Biochemist: The target is a spore coat U domain-containing protein from Gammaproteobacteria: MNGKRFVVLLSMFTGFLYGEQAQDVSEISIQIAQGCVLDNGSGGHAFGTINFGEHSNLLNGVNAISSIGNGSIGFRCSPNLSFRVELGNGQNATGSNRQLLNSTTNQLIPYQLFQDAARSLVWDSNNAVTGTANGKQKWLTIYGAISPQASTPSAGQYRDSVEVLLVF

The starting binder is a nanobody: EVQLVESGGGVVQPGGSLRLSCAASGFTFDDFTMSWVRQAPGKGPEWVSSIYDDGDITLYADSVKGRFTISRDNSKNTLYLQMNSLRPEDTALYYCAKEGGDYGGGFDYSSQGTLVTVSS

In silico complex, binder last:
Amino acid sequence: MNGKRFVVLLSMFTGFLYGEQAQDVSEISIQIAQGCVLDNGSGGHAFGTINFGEHSNLLNGVNAISSIGNGSIGFRCSPNLSFRVELGNGQNATGSNRQLLNSTTNQLIPYQLFQDAARSLVWDSNNAVTGTANGKQKWLTIYGAISPQASTPSAGQYRDSVEVLLVF
Amino acid sequence: EVQLVESGGGVVQPGGSLRLSCAASGFTFDDFTMSWVRQAPGKGPEWVSSIYDDGDITLYADSVKGRFTISRDNSKNTLYLQMNSLRPEDTALYYCAKEGGDYGGGFDYSSQGTLVTVSS
């Protein structure tokens, strides 16, 4: 099945539509196409940040969960359309291993994103969330984890950006 | 208060089928992702499957994918797990779980579960 793809960073991306132009003049027309759009609930494509919080060490690891406006993915598709939502590996990955970067020190903290609350199903391009749309706004929760780390990295702020790809 | 009551467990031969039910009350069932978790004797809890609030997205552990089907009936506040092609390693106490609150995640368990034994 050939799906149309819109690629959106957790920052921003755009998609394309192509249609026939009306001719001369005197007609009023509209075209309604089947499809999906990413939608943060305010007509945009920015979904915010999943925040692991502030910590003095990572000996026990850290979990985080997205919420609306804070990393949860919003979208809407035509009813009965199959969809697939993939996440990229981020901008600091080694292979499929995601990492948060401190841009001042270049130190890295490994982390992972999951489809489920038990953090059993990794969420990436090969392991996507799929379903069948009902025409309503849908919000997907991302479950994050930083595994226990024996050594604490240097103090500072660690960040990553992850692409969201909605395929339909 | 959240109440989750499981039923439908039993003893079945390998290759057999069972259907588990979970009756929910004390919360707005339609607002929450629901899950099945199992605990085999002598082991820790193992997540089995989850279903989103309107049923449009289902997730399965690799060990059960293709054999188990999660579903829900929001009009009856009931969660289901259809288990087919059962294997001895599926023997466990099965719990339904409500995903936790808006900010923390995790699961609410409020019941004794229902025992599934797969043995010849």

Where do they meet?

Structural biologist: Mostly on target strands and a loop running from Gln115 to Leu121. Numbering is sequential along each chain, with no antibody scheme. In the binder's second complementarity-determining region (CDR2), Asp53, Asp54 and Asp56 form salt bridges with target Lys138, while Tyr52 and Ile57 cover hydrophobic strand residues. Binder Trp47, Leu59, Glu99 and Phe107 lie against the target loop. However plausible, all the structures and binding effects here are computed, not measured.

Biochemist: What happens with p.Ile57Trp and p.Glu99Lys together?

Structural biologist: Computed binding drops sharply, so the start remains the running best. Ile57 rests on target Phe83 and Val129, and Glu99, in CDR3, touches target Ala117 and hydrogen-bonds to Tyr143. The variant has no reliable pose. Tryptophan may be too bulky, and lysine cannot accept a hydrogen bond, but their effects cannot be separated.

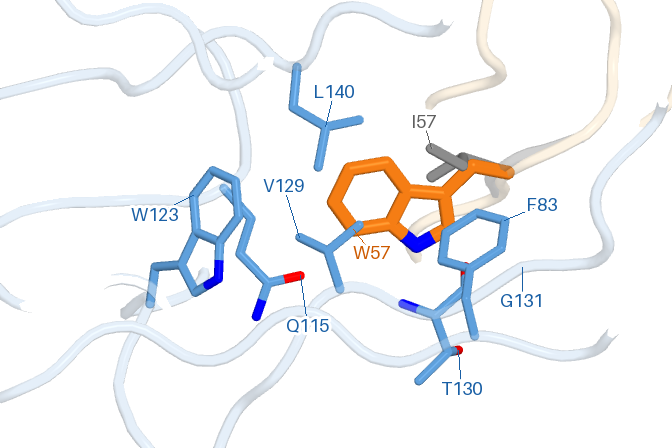
The p.Ile57Trp mutation is laid onto the earlier pose near target Phe83 and Val129, with the old side chain gray, the new one orange and target residues blue. Throughout, dashed lines are the polar contacts of just the one model drawn; some don't hold up in repeat predictions, and the text doesn't count them.

Biochemist: And p.Asp54Glu with p.Tyr103Val?

Structural biologist: Computed binding goes up, and both mutations enter the running best. Like the aspartate, Glu54 hydrogen-bonds to target Asn134 and pairs with Lys138. In CDR3, Tyr103 only grazes target Ile65, and Val103 has no stable contact. Glutamate's extra reach might ease the geometry, but the contacts do not explain the gain.

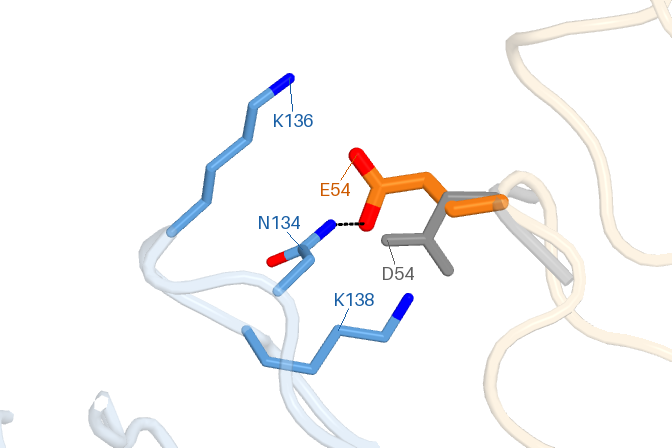
The p.Asp54Glu mutation is shown with target Asn134, Lys136 and Lys138.

Biochemist: What does p.Leu59Phe do?

Structural biologist: It sends computed binding far down. At the edge of CDR2, Leu59 fits against target Gln115 and Asp116. Phenylalanine keeps the first contact and trades the second for target Leu121 and Val129, while binder Asp56 and Ile57 stop packing against target Lys138. The larger ring seems to nudge CDR2 out of place.

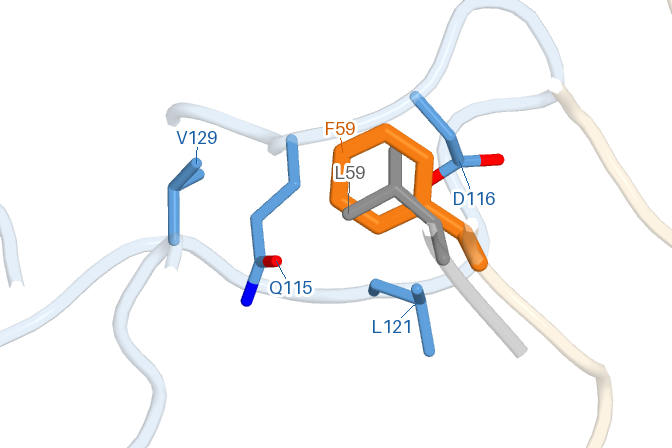
Target Gln115, Asp116, Leu121 and Val129 are drawn around p.Leu59Phe.

Biochemist: How about p.Glu54Trp, p.Asp56His and p.Val103Tyr?

Structural biologist: Computed binding falls steeply, and the binder cannot be placed with confidence. The running best salt-bridges target Lys138 through Glu54 and Asp56, and neither new ring carries a negative charge. That is a likely cause, though the returning Tyr103 could contribute.

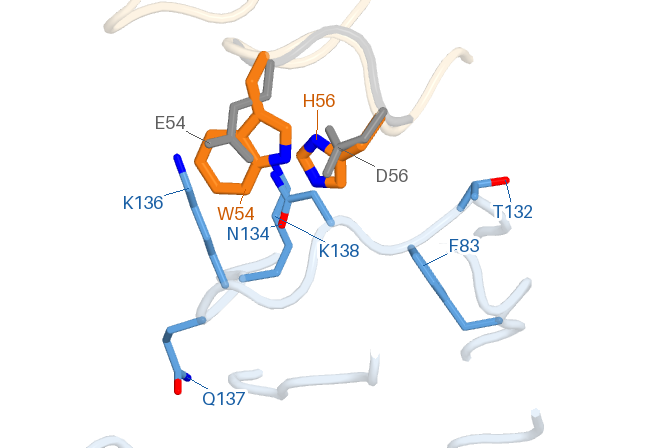
The p.Glu54Trp and p.Asp56His mutations are overlaid on the earlier pose beside target Asn134, Lys136 and Lys138.

Biochemist: What comes of p.Leu59Asp with p.Phe107Trp?

Structural biologist: A large fall in computed binding, again without a dependable pose. Both positions meet the target loop, Leu59 at target Gln115 and Asp116, and CDR3's Phe107 at target Ala117 and Ala118. The new aspartate may be repelled by target Asp116, or tryptophan may fit poorly over the alanines.

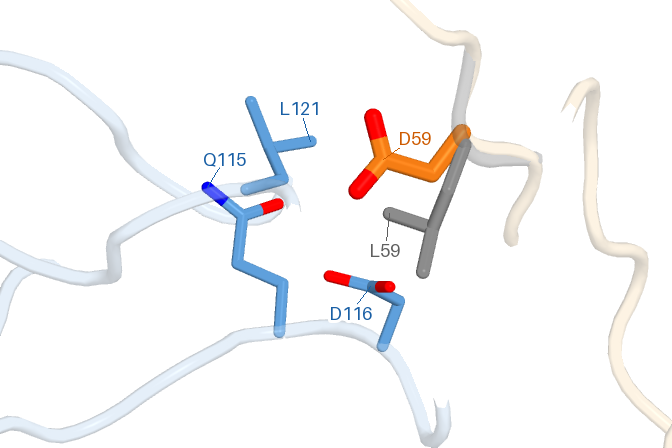
The p.Leu59Asp mutation is placed on the earlier pose with target Gln115, Asp116 and Leu121.

Biochemist: And p.Asp53Asn?

Structural biologist: Computed binding goes down. Asp53 makes a salt bridge with target Lys138, whereas asparagine merely brushes it. The two side chains are nearly the same size, which points to charge as the useful property.

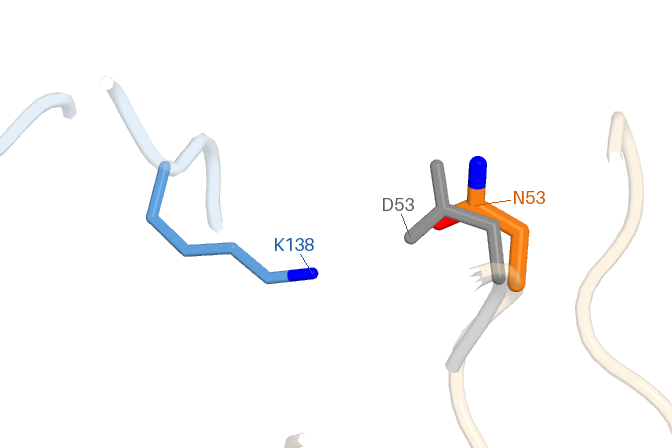
The p.Asp53Asn mutation appears beside target Lys138.

Biochemist: How does p.Glu54Asn fare?

Structural biologist: Computed binding goes down a long way. Glutamate's hydrogen bond to target Asn134 and salt bridge with Lys138 give way to a hydrogen bond with that lysine, which also loses its packing with binder Ile57. A shorter, neutral amide apparently cannot replace the carboxylate.

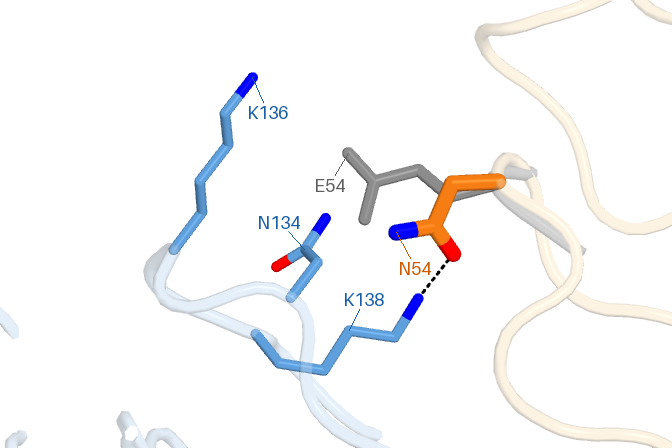
Target Asn134, Lys136 and Lys138 accompany p.Glu54Asn.

Biochemist: What about p.Tyr52Ile plus p.Val103Tyr?

Structural biologist: That variant lowers computed binding greatly. Tyr52 lies against target Lys138 and Leu140 and hydrogen-bonds to the backbone of Thr141. Isoleucine, lacking ring and hydroxyl, scarcely reaches that leucine. Binder Asp56 and Ile57 also lose packing with target Lys138, as does Phe107 with target Ala118. Tyr103 just skims target Ile65, so I suspect position 52, although it is not isolated.

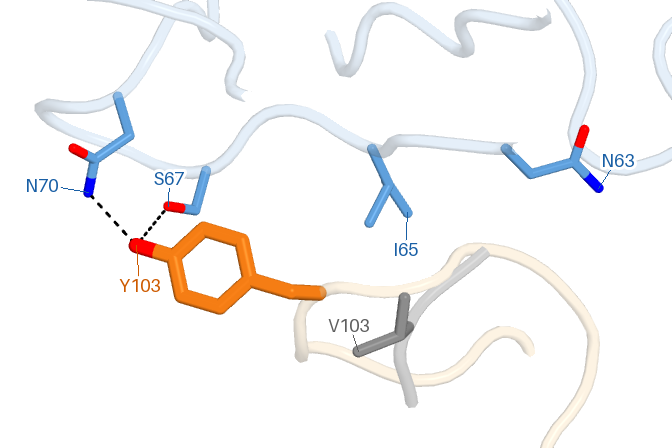
The p.Val103Tyr mutation is shown near target Asn63, Ile65, Ser67 and Asn70.

Biochemist: And the combination of p.Tyr52His, p.Leu59Ser and p.Gly104Ile?

Structural biologist: Computed binding is far lower, with no trustworthy pose. Histidine and serine shorten two side chains that pack against the target. Isoleucine may also restrict CDR3 where the Gly104 backbone hydrogen-bonds to target Arg119. Any of these could matter.

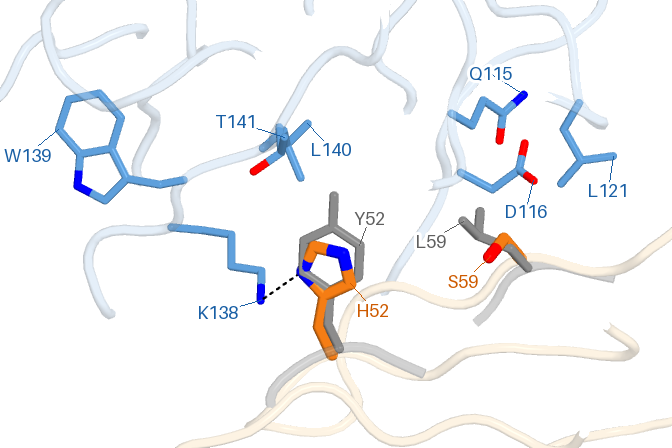
The p.Tyr52His and p.Leu59Ser mutations are drawn with target Gln115, Asp116, Lys138, Leu140 and Thr141.

Biochemist: What if p.Glu54Asn comes with p.Gly104Tyr?

Structural biologist: Computed binding ends up far below the running best. Tyr104 keeps the backbone bond to target Arg119 and adds packing against Asn63, and binder Leu59 picks up target Leu121. But Asn54 again lacks the salt bridge, and Ile57 slips off target Lys138. Since p.Glu54Asn is costly alone, the added contacts apparently fail to compensate.

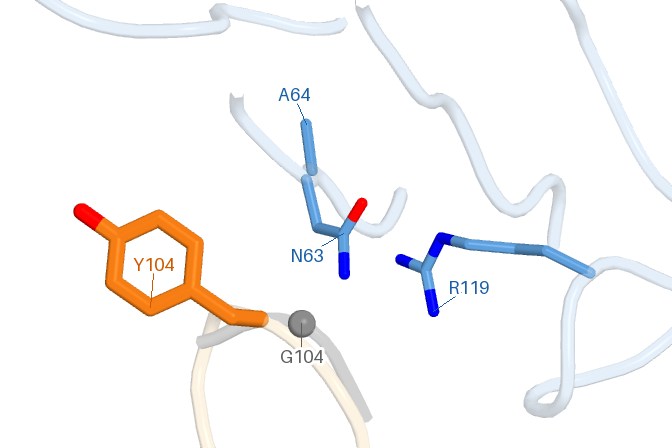
Target Asn63, Ala64 and Arg119 are shown around p.Gly104Tyr.

Biochemist: What follows from p.Asp56Phe, p.Leu59Ile and p.Glu99Asn?

Structural biologist: Computed binding drops heavily. Phe56 meets target Thr132 and Asn134, with a backbone hydrogen bond to the threonine, but gives up the salt bridge to Lys138. Ile59 keeps leucine's contacts, while the shorter Asn99 hardly reaches target Ala117 and Tyr143. Binder Tyr52 and Ile57 lose some packing too. The lost polar pairings plausibly outweigh the new contacts.

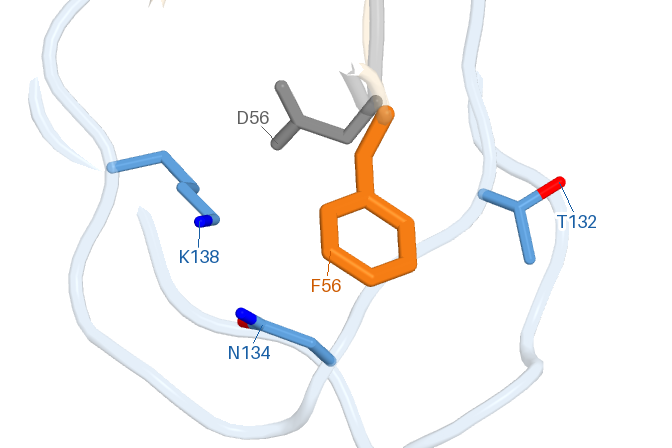
The p.Asp56Phe mutation appears with target Thr132, Asn134 and Lys138.

Biochemist: And p.Asp56Ser with p.Gly104Asn?

Structural biologist: Computed binding goes down by a wide margin. Asn104 preserves the backbone bond to target Arg119. Ser56 offers target Lys138 only a hydrogen bond, binder Asp53 loses its own salt bridge there, and Tyr52 and Ile57 shed some packing. This suggests that the CDR2 contacts depend on one another.

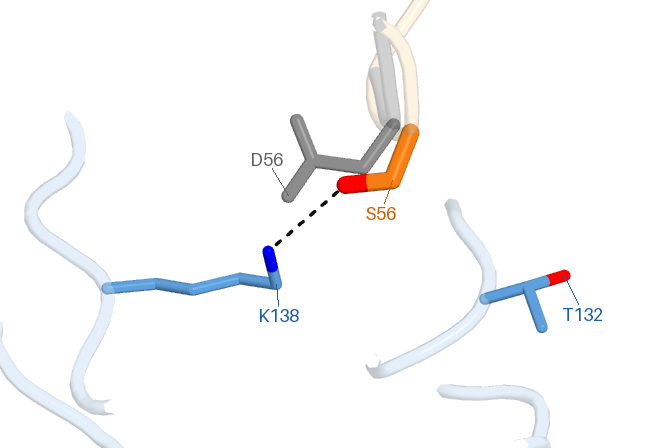
The p.Asp56Ser mutation is drawn beside target Thr132 and Lys138.

Biochemist: What does p.Asp56His do alone?

Structural biologist: It cuts computed binding severely and leaves no convincing pose. Aspartate both packs against target Lys138 and pairs with its charge, a role that a larger, mostly neutral histidine probably cannot fill. This mutation could by itself account for the earlier triple variant containing it.

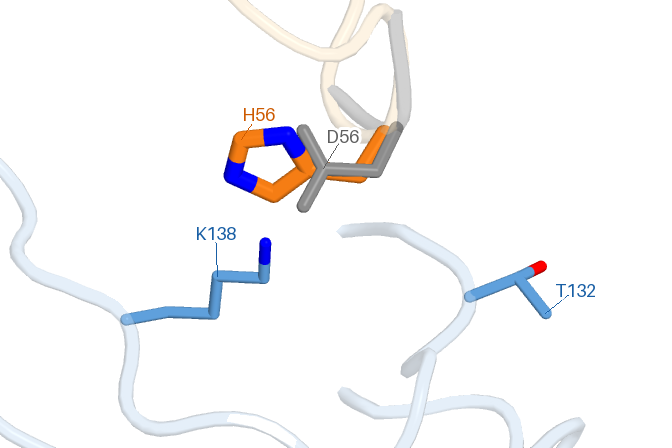
Target Thr132 and Lys138 are shown with p.Asp56His.

Biochemist: How about p.Thr33Lys?

Structural biologist: Computed binding rises, making this the running best. Thr33, in CDR1, has no lasting contact, but the longer lysine hydrogen-bonds to target Thr141. That bond seems to outweigh the packing lost between binder Tyr52 and target Lys138, and between binder Ile57 and target Val129.

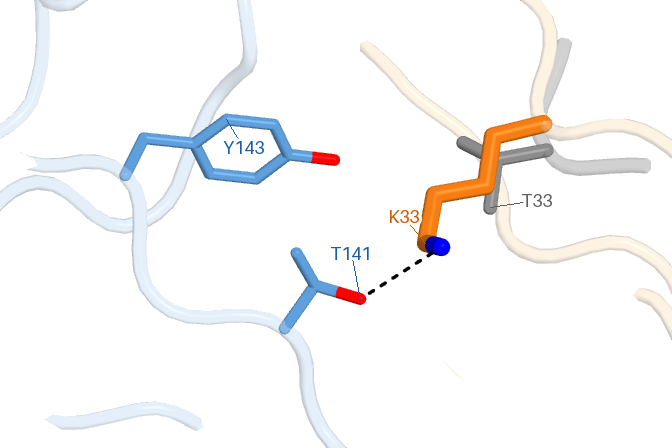
The p.Thr33Lys mutation is shown with target Thr141 and Tyr143.

Biochemist: And p.Lys33Arg, p.Ser50Lys and p.Phe107Met?

Structural biologist: Together they bring computed binding far down, and the pose is uncertain. Arginine may not reproduce lysine's bond to target Thr141, and methionine removes the ring covering target Ala117 and Ala118. Lys50 adds bulk and charge at the base of CDR2, where serine has no regular target partner. The cause stays unresolved.

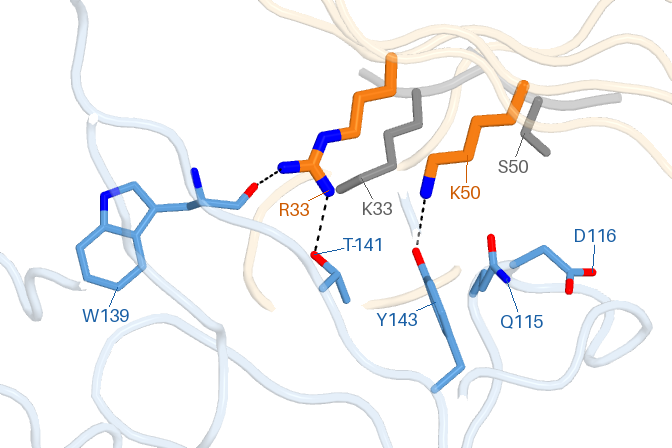
The p.Lys33Arg and p.Ser50Lys mutations appear with target Gln115, Asp116, Thr141 and Tyr143.

Biochemist: What happens with p.Asp102Phe, p.Gly105Val and p.Gly106Glu?

Structural biologist: Computed binding goes up, and all three join the running best. Where Gly106 makes only glancing contact, glutamate packs against target Ile65 and Ala117 and salt-bridges Arg119. Binder Val103 now settles onto target Asn63, Ala64 and Ile65, although Gly104 loses its backbone bond and Glu99 its packing against target Tyr143. Phe102, like the aspartate, only grazes target Ile65, and Val105 has no persistent contact. Glu106 is the most direct explanation, but replacing two flexible glycines may also reshape CDR3.

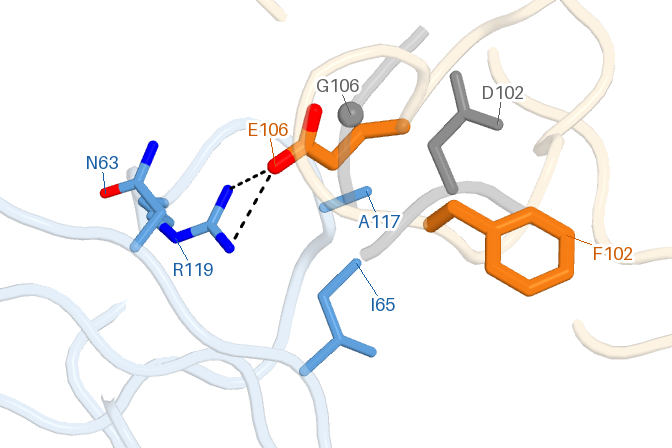
The p.Gly106Glu and p.Asp102Phe mutations are drawn with target Asn63, Ile65, Ala117 and Arg119.

Biochemist: And p.Glu106Lys with p.Phe107Val?

Structural biologist: Computed binding plunges. Neither new side chain holds a target contact. Lysine is presumably repelled by target Arg119, and valine may be too short to reach Ala117 and Ala118. Binder Val103 leaves target Asn63 and Ala64, and Ile57 leaves target Lys138, though Glu99 regains its packing with target Tyr143.

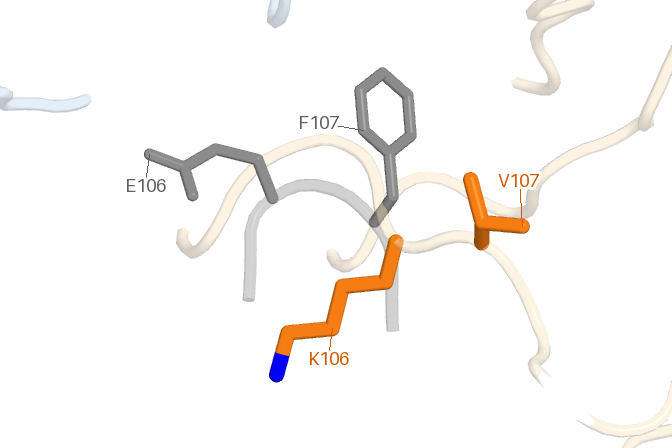
The p.Glu106Lys and p.Phe107Val mutations are shown with the old binder laid onto the new pose and no target residue close enough to draw.

Biochemist: Which design is best overall?

Structural biologist: The one carrying p.Thr33Lys, p.Asp54Glu, p.Asp102Phe, p.Tyr103Val, p.Gly105Val and p.Gly106Glu. Its computed binding is far above the start's, and its interface is confidently predicted. Its sequence is: EVQLVESGGGVVQPGGSLRLSCAASGFTFDDFKMSWVRQAPGKGPEWVSSIYDEGDITLYADSVKGRFTISRDNSKNTLYLQMNSLRPEDTALYYCAKEGGFVGVEFDYSSQGTLVTVSS

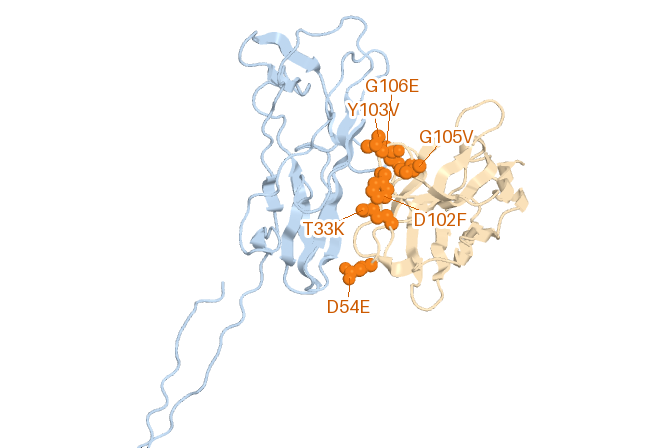
The whole complex shows the target in pale blue and the binder in pale orange, with side chains that differ from the start as orange spheres.

Biochemist: So what does this target want from a binder?

Structural biologist: The predictions favor acidic side chains facing its basic ones. Binder Glu54 and Asp56 pair with target Lys138, and in the final model Glu54 also reaches target Lys136. Aspartate is preferred to asparagine at binder position 53, and Glu106 pairs with target Arg119. Hydrogen bonds come from binder Lys33 and Tyr52 to target Thr141, and from binder Glu99 to target Tyr143.

Around these, the predictions favor closely fitted packing from the binder: aromatic rings at 47, 52 and 107, and aliphatic side chains at 57, 59 and 103. Of those, only position 59 is changed alone, and Trp47 is never varied. The things to avoid are neutralizing the CDR2 acids and putting phenylalanine at 59. Less certainly, the combined mutations argue against extra bulk at 57, lysine at 99 or 106, and smaller side chains at 52 or 107.